# Side-chain swaps in a nanobody modelled against a Methanobrevibacter RNA-binding protein

Target, an RNA-binding protein from Methanobrevibacter (possibly a single domain of it): MIHNIRYRIFVYENEDETVIIDSLCNILPTAKPDKEIAEGLTGNPITIISGKITKKRESKDFVAKLLASEDLDKDKFSKDLDKKMDKNGNLFLRLSKEAALEEKLKIVDSGDSIHLKIKIAAFPAKKEIAIPIAKELFEC

Starting nanobody, numbered sequentially along the chain: QVQLQESGGGLVQAGGSLRLSCVASGRTSSIYRAVWFRQAPGKERKFVAAIGGSGTMYAESVKGRFTISRDNAKNTVHLQMNSLKPEDTAVYYCHSRFAPRGPGYWGKGTQVTVSS

Computed backbone of the complex, before any changes:
């Protein structure tokens, strides 16, 4: 069970916001992102695309798509859960922007990506409670 | 009905250049965004370049060598490919949408073959 999925994507000065939103909507079809302009490390403008998905059906559809992905290594995913989960039961994933344009879900470990913060429905909201729930949810 | 037609593929020696075109017909609305993909034999389709309103995106393997552009009056998208390498050999596909969250349309592809 997932309470919500929060997403965040950076759009750098030479990139196109329309293409980035298209890639987001390929993986989260009901996304209605907020936009914010911030200053990057070199002083150049960066657009931050962000928002939240709270509907259970969309969260289930996202999990089903991820589990069906040919690129998902379930053993690695299970091994990485502890280090990708915070003390409050939030699971952090990064997805390839390029793969999203291909309508594919591909987890990446670093770099420019679609950032996801998945709040696991743990009661109480603690890491040790959330990890077994996430393992069952992602069939690990 | 919307149809996309790619052209400009062919055989070229390494270091050479090709210019691909993707022409949309059957509709007068402007391209919302367009993407070039490529697929080498036995491999998955891969992203090459994308163009939206005012900006572009490129796969790391083609940055500095390929340039995507568009001519909205002609509903045409171009891919200028310079400094071609044998690993650029693939069928190149155009994919376009004409509205936010609207249907995407695929071309039939054009073969690019780069010989050493």
């Amino acid at each position: 069970m997932i309470h919500n999925i929060r997403y965040r994507i950076f759009v750098y000065e030479n990139e196109d916001e329309t293409v980035i939103i298209d890639s987001l909507c390929n993986i989260l079809p009901t996304a209605k992102p907020d936009k914010e302009i911030a200053e990057g490390l070199t002083g150049n403008p960066i657009t931050i695309i962000s928002g939240k998905i709270t509907k259970k059906r969309e969260s289930k559809d996202f999990v089903a798509k991820l589990l069906a992905s040919e690129d998902l290594d379930k053993d690695k995913f299970s091994k990485d859960l502890d280090k990708k989960m915070d003390k409050n039961g939030n699971l952090f994933l990064r997805l390839s922007k390029e793969a999203a344009l291909e309508e594919k879900l591909k987890i990446v470990d670093s770099g420019d990506s679609i950032h996801l913060k998945i709040k696991i429905a743990a009661f109480p909201a603690k890491k040790e409670i959330a990890i077994p729930i996430a393992k069952e949810l992602f069939e690990c | 009905q919307v149809q996309l037609q790619e052209s400009g593929g062919g055989l070229v020696q390494a270091g050479g250049s090709l210019r691909l075109s993707c022409v949309a017909s059957g509709r007068t609305s402007s391209i919302y965004r367009a993407v070039w993909f490529r697929q080498a034999p036995g491999k998955e389709r891969k992203f090459v370049a994308a163009i939206g309103g005012s900006g572009t995106m490129y796969a790391e393997s083609v940055k500095g060598r390929f340039t995507i552009s568009r001519d909205n009056a002609k509903n045409t998208v171009h891919l200028q490919m310079n400094s071609l390498k044998p690993e650029d050999t693939a069928v190149y596909y155009c994919h376009s949408r004409f509205a936010p969250r609207g249907p995407g349309y695929w071309g039939k592809g054009t073969q690019v073959t780069v010989s050493s």

All structures and changes in binding described here are computed, and none has been checked by experiment.

## G55S

G55S, in CDR2, is predicted to be very harmful. In the starting design, the backbone of Gly55 hydrogen-bonds to the target's loop residue Asp16. The serine variant has no reliable pose, but this arrangement may need glycine's flexibility or leave no room for a side chain. The starting design remains the parent sequence.

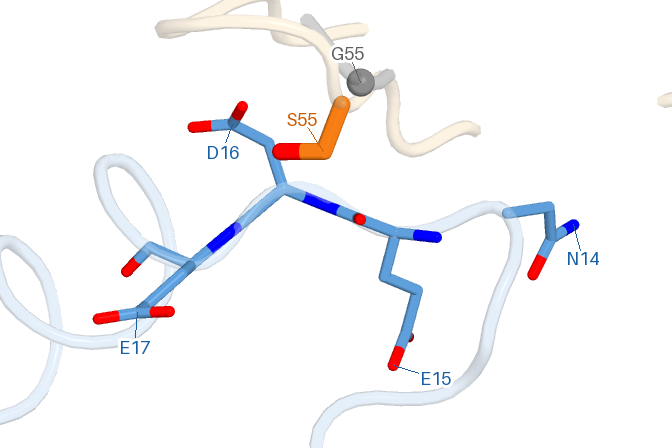
G55S on the parent pose near target Asn14, Glu15, Asp16 and Glu17, with the old side chain gray, the new one orange and target residues blue. The close-ups each come from a single predicted structure, whose polar contacts are dashed; the text goes by what most predictions agree on, which may be fewer bonds.

## G52L

The CDR2 swap G52L gives a much better predicted binder. Gly52 only grazes target Asp16, Thr18 and Val19, whereas leucine packs against Thr18 and Asp22 on the target helix, probably filling space that glycine leaves empty.

The pose also shifts. Binder Arg33 gains hydrogen bonds to target Ser23 and the Leu101 backbone, while framework Arg45 forms a salt bridge with target Glu102. Binder Glu44 moves clear of the like-charged target Glu70. Binder Tyr32 and Arg33 give up their packing on Thr18 and Asp22, respectively. This variant becomes the parent sequence.

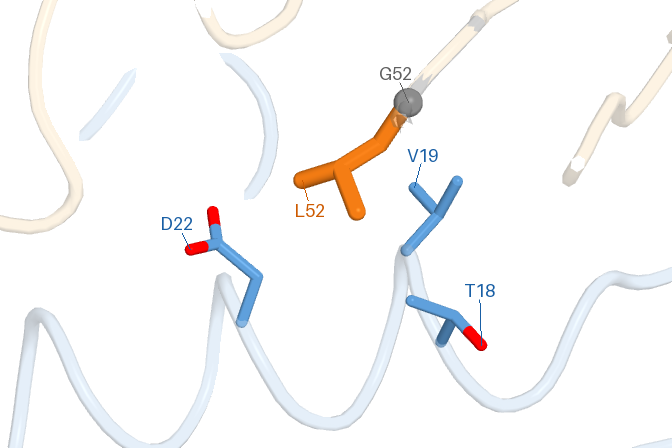
G52L beside target Thr18, Val19 and Asp22, with the earlier binder laid onto the new pose.

## S54R

Predicted affinity is essentially unchanged by S54R in CDR2. In the shifted pose, neither serine nor arginine makes lasting contact with the target, so the added positive charge apparently finds no partner. Ser54 is retained.

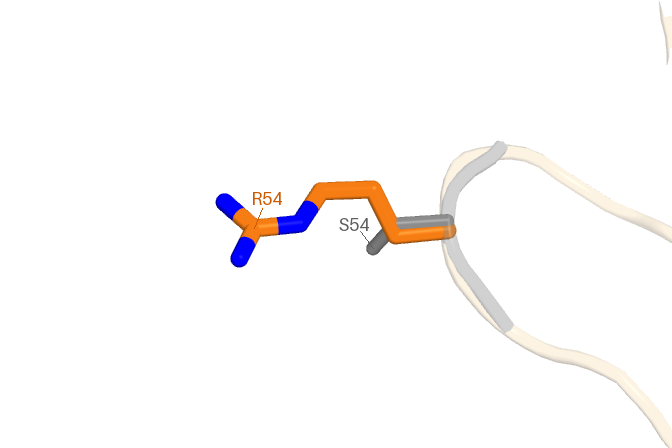
S54R, with no target residue near enough to be drawn.

## M57S/R101G

Together, M57S in CDR2 and R101G in CDR3 are expected to hurt greatly. Binder Met57 lies against target Glu15, Val19 and Ile20. Binder Arg101 rests on target Cys25 and Pro29 and hydrogen-bonds to the Pro29 backbone. Both swaps remove a long side chain from the interface, and no dependable pose results. This variant cannot apportion the loss between them, and neither is kept.

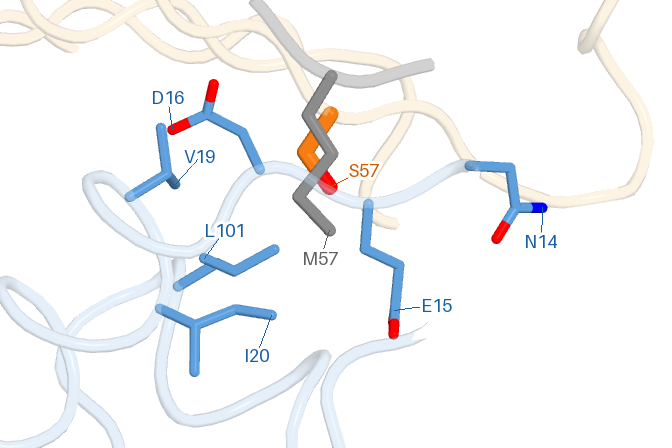
M57S among target Asn14, Glu15, Asp16, Val19, Ile20 and Leu101.

## A99S

A99S, in CDR3, is predicted to be harmless but brings no gain. Neither alanine nor serine engages the target consistently, which likely explains why an added hydroxyl matters so little. The parent sequence keeps Ala99.

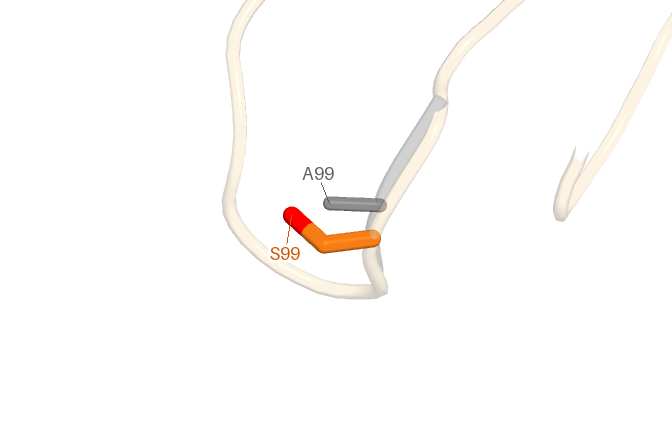
A99S, with no target residue within drawing range.

## G104L

With G104L in CDR3, predicted affinity is far lower. The backbone of binder Gly104 hydrogen-bonds to target Glu103, and leucine replaces that bond with packing against the same residue. Binder His95 loses its own packing on Glu103, although binder Arg97 gains a hydrogen bond to target Asn26. A bulky nonpolar group seems a poor substitute for close backbone contact with this acidic residue. Gly104 stays.

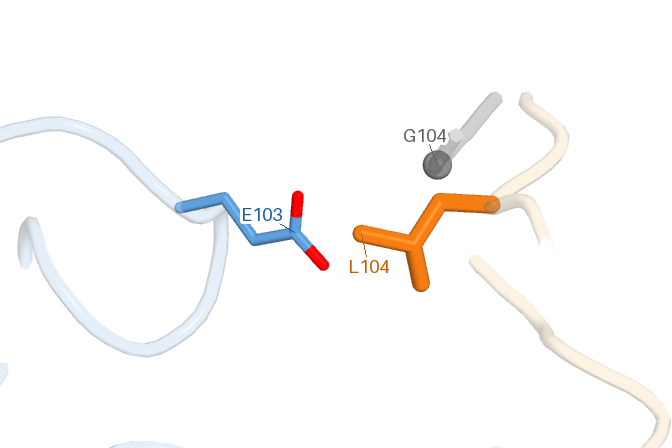
G104L next to target Glu103.

## G55S with Leu52 present

G55S, now made in the Leu52 parent sequence, is predicted to be helpful. Here Gly55 merely brushes target Asp16 and Val19. Serine packs against target Thr18 and hydrogen-bonds to it, and binder Met57 extends its packing to target Leu101.

The same swap is strongly disfavored in the starting design. The likely difference is the shift in pose, after which Gly55 no longer holds Asp16 through its backbone and a small polar side chain can reach Thr18. Ser55 is carried forward.

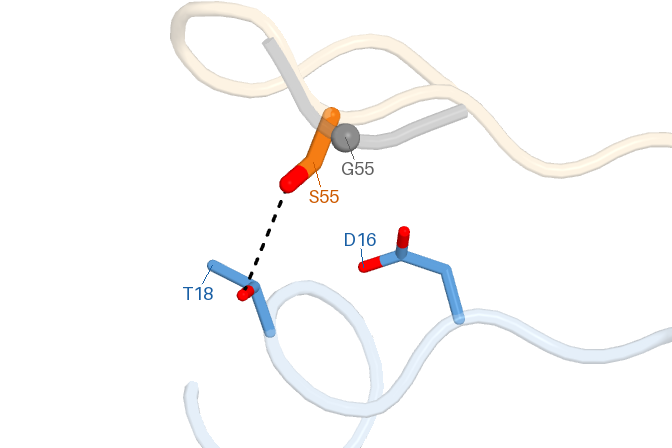
G55S beside target Asp16 and Thr18.

## G104D

The CDR3 variant G104D is a much poorer predicted binder. It cannot be placed on the target with confidence, so the fate of the backbone hydrogen bond from Gly104 to target Glu103 is unknown. Aspartate would bring negative charge toward target Glu102 and Glu103. Since uncharged leucine is also disfavored, lack of room or a need for glycine's backbone geometry may be the shared cause. The swap is dropped.

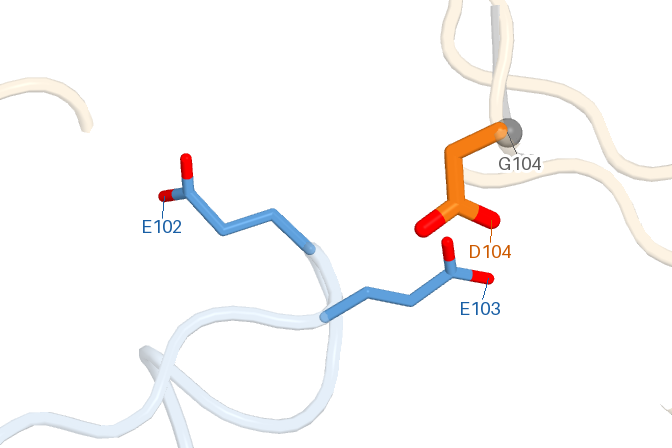
G104D on the parent pose, near target Glu102 and Glu103.

## S55R

S55R in CDR2 is expected neither to help nor to hurt. Arginine gives up serine's hydrogen bond to target Thr18 but still packs there, and adds packing and a salt bridge with target Asp16. Binder Ala50 meanwhile loses its packing on target Val19. The gains and losses appear to cancel, and Ser55 remains.

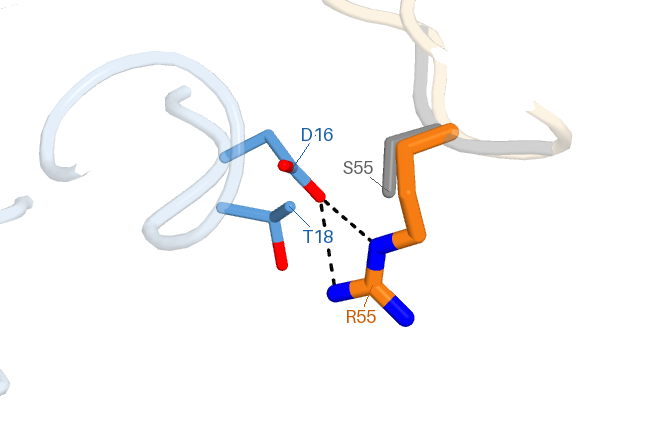
S55R alongside target Asp16 and Thr18.

## R101F

R101F, in CDR3, is predicted to be severely harmful, and the model settles on no clear pose. In the parent sequence, Arg101 packs on target Pro29 and hydrogen-bonds to its backbone. Phenylalanine could offer packing, but it has neither a side-chain hydrogen-bond donor nor a positive charge, which probably matters on this acidic surface. Arg101 is kept.

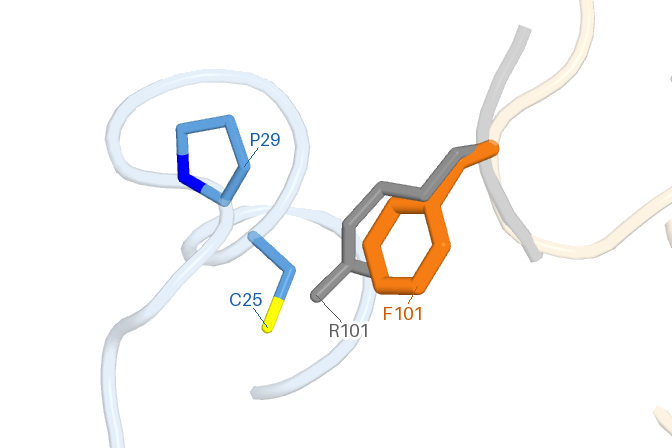
R101F near target Cys25 and Pro29.

## S55G/H95N

Predicted affinity is much lower when S55G in CDR2 is combined with H95N in CDR3. Glycine forfeits serine's packing and hydrogen bond at target Thr18 and only skims Asp16. Binder His95 packs against target Glu102 and Glu103, while the smaller asparagine holds no stable contact. Binder Tyr32 also loses a hydrogen bond to target Asp22, and Met57 comes away from target Leu101.

Reverting position 55 undoes an earlier gain. The size of the drop suggests that losing histidine adds to the cost, although H95N is not tested alone on this parent sequence. Both swaps are discarded.

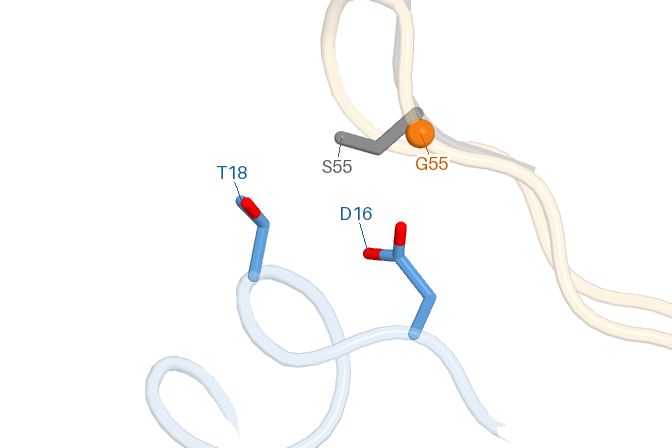
S55G beside target Asp16 and Thr18.

## R33E

The charge reversal R33E in CDR1 is expected to hurt badly. Binder Arg33 packs against target Asp22, forms a salt bridge with it, and hydrogen-bonds to target Ser23 and the Leu101 backbone. The variant yields no trustworthy pose. Glutamate would sit near target Asp22 and Glu103, so repulsion is a plausible cause. The parent sequence is unchanged.

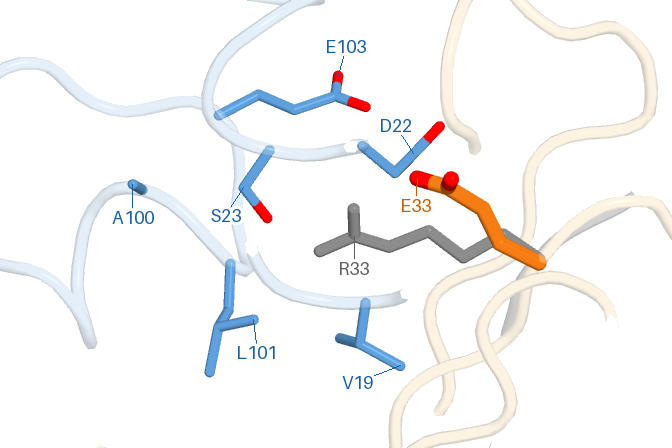
R33E on the parent pose, among target Val19, Asp22, Ser23, Ala100, Leu101 and Glu103.

## G102P

G102P in CDR3 is predicted to be neutral. Proline packs against target Asn26 and Glu103, which glycine hardly reaches, and binder Arg97 gains a hydrogen bond to Asn26. In exchange, binder Tyr32 and Arg33 lose their hydrogen bonds to target Asp22 and Ser23, respectively, and Met57 loses its packing on target Leu101. These changes seem to offset one another, and Gly102 is retained.

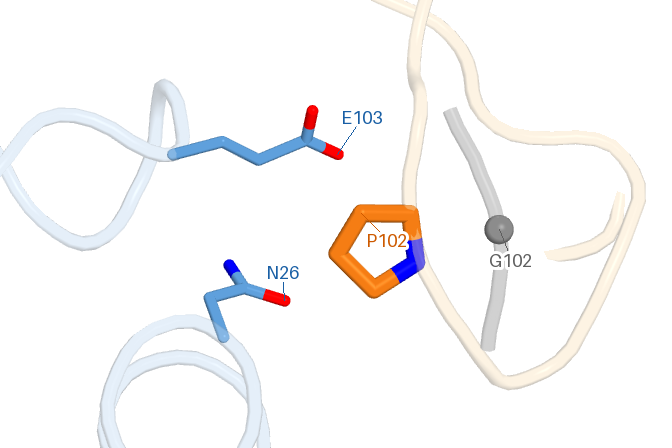
G102P next to target Asn26 and Glu103.

## M57S

On its own, the CDR2 swap M57S makes a far poorer predicted binder, with no well-defined pose. Met57 spans target Glu15, Asp16, Val19, Ile20 and Leu101. Its long, flexible, nonpolar side chain suits the hydrophobic part of this patch, which serine is probably too short and polar to cover. This swap could by itself account for the M57S/R101G result, though the parent sequences differ. Met57 stays.

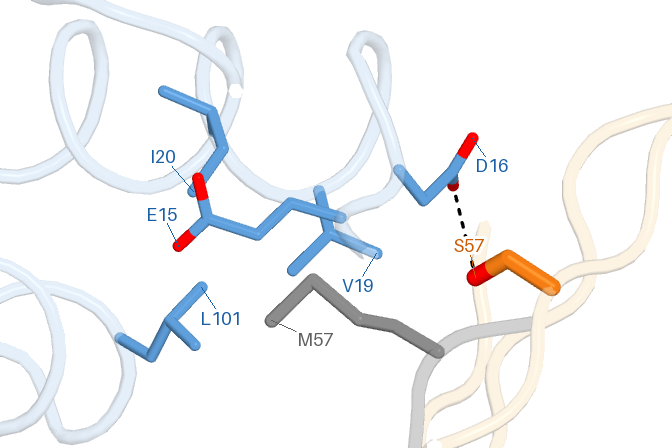
M57S among target Glu15, Asp16, Val19, Ile20 and Leu101.

## Y58T/R101Y

Y58T in CDR2 and R101Y in CDR3 are jointly predicted to be very harmful, and the pose is again unresolved. Binder Tyr58 has only marginal contact with target Asn14, while Arg101 supplies packing and a hydrogen bond at target Pro29. The R101F result makes the loss of arginine the likelier cause, with tyrosine's hydroxyl apparently no replacement, but a contribution from Y58T cannot be excluded. Neither swap is adopted.

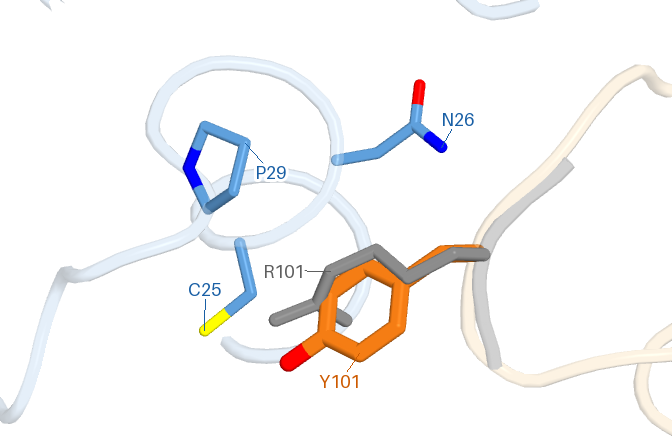
R101Y on the parent pose, near target Cys25, Asn26 and Pro29.

## R33M/P100T

Predicted affinity is higher with R33M in CDR1 and P100T in CDR3. Methionine gives up Arg33's salt bridge and hydrogen bonds and only lightly touches target Val19, Asp22 and Leu101. Threonine, like the proline it replaces, just grazes Asp22. These direct contacts do not explain the gain.

Elsewhere, binder Arg101 releases the target Pro29 backbone and forms a salt bridge with Asp22. Binder His95 and Arg97 gain hydrogen bonds to target Glu103 and Asn26, respectively. Binder Tyr32 loses its hydrogen bond to Asp22, and Phe37 its packing on target Leu101. CDR3 may be taking over Arg33's role, but neither swap can be credited separately. Both enter the parent sequence.

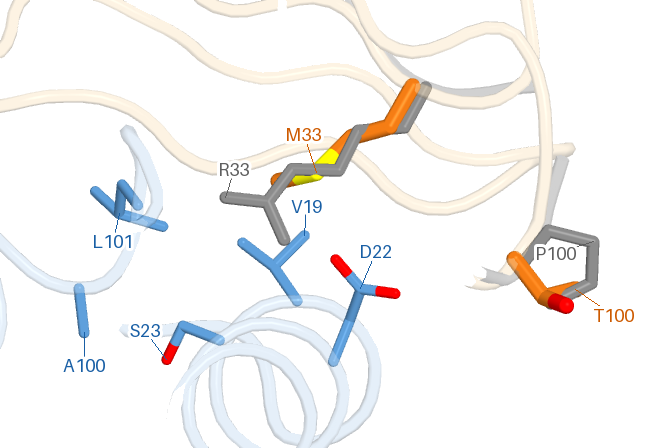
R33M/P100T with target Val19, Asp22, Ser23, Ala100 and Leu101.

## L52V/R97E

Pairing L52V in CDR2 with R97E in CDR3 is expected to hurt greatly and leaves no credible pose. Binder Leu52 packs on target Thr18, Val19 and Asp22, which the shorter valine may not reach as well. Binder Arg97 forms salt bridges with target Asp22 and Glu103, packs on Glu103 and hydrogen-bonds to Asn26. Glutamate would put a like charge between those acids. Either swap could contribute, and neither is kept.

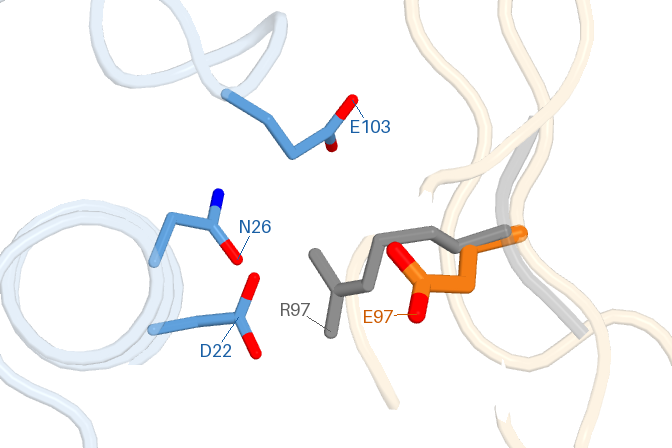
R97E on the parent pose, near target Asp22, Asn26 and Glu103.

## R33M/G52L/G55S/P100T

The best design overall carries R33M/G52L/G55S/P100T. It is a much better predicted binder than the starting nanobody, and its interface is modelled with confidence.

Final sequence: QVQLQESGGGLVQAGGSLRLSCVASGRTSSIYMAVWFRQAPGKERKFVAAILGSSTMYAESVKGRFTISRDNAKNTVHLQMNSLKPEDTAVYYCHSRFATRGPGYWGKGTQVTVSS

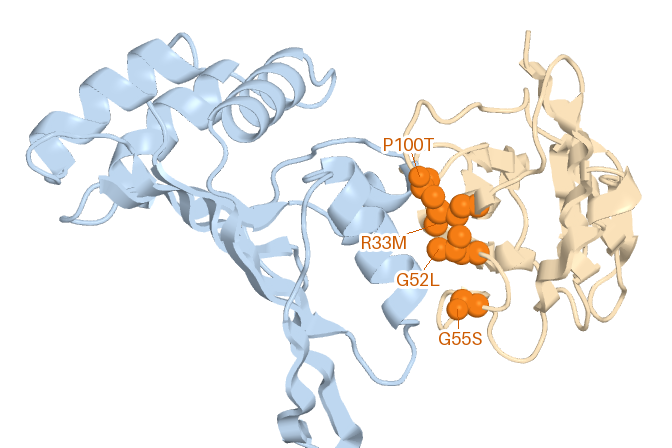
The final complex, with the target pale blue, the binder pale orange and the side chains that differ from the start as orange spheres.

The predictions favor nonpolar CDR2 side chains against the target helix: leucine at binder position 52 for Thr18, Val19 and Asp22, and methionine at 57 for Val19, Ile20 and the preceding loop. With Leu52 present, position 55 benefits from a polar side chain. Serine there packs on target Thr18 and, in the final model, hydrogen-bonds to Asp16; arginine does about as well.

The target's acidic residues favor positive charge and hydrogen bonding from CDR3. Binder Arg97 bridges target Asp22 and Glu103, Arg101 engages Asp22 and Cys25, and His95 meets Glu102 and Glu103. The binder framework adds packing from Phe47 on target Glu98 and Leu101, and from Phe37 and Trp106 on Glu102. It also supplies salt bridges from Arg45 to Glu102 and from Glu44 to Lys106, though no variant tests these framework positions.

The predictions disfavor shortening binder Met57 to serine, replacing Arg101 with an aromatic residue, and adding a side chain at Gly104. They also argue against negative charge near target Asp22 and Glu103: binder position 33 accepts neutral methionine, at least alongside Thr100, but not glutamate. The swaps tried at binder positions 54, 99 and 102 make little predicted difference.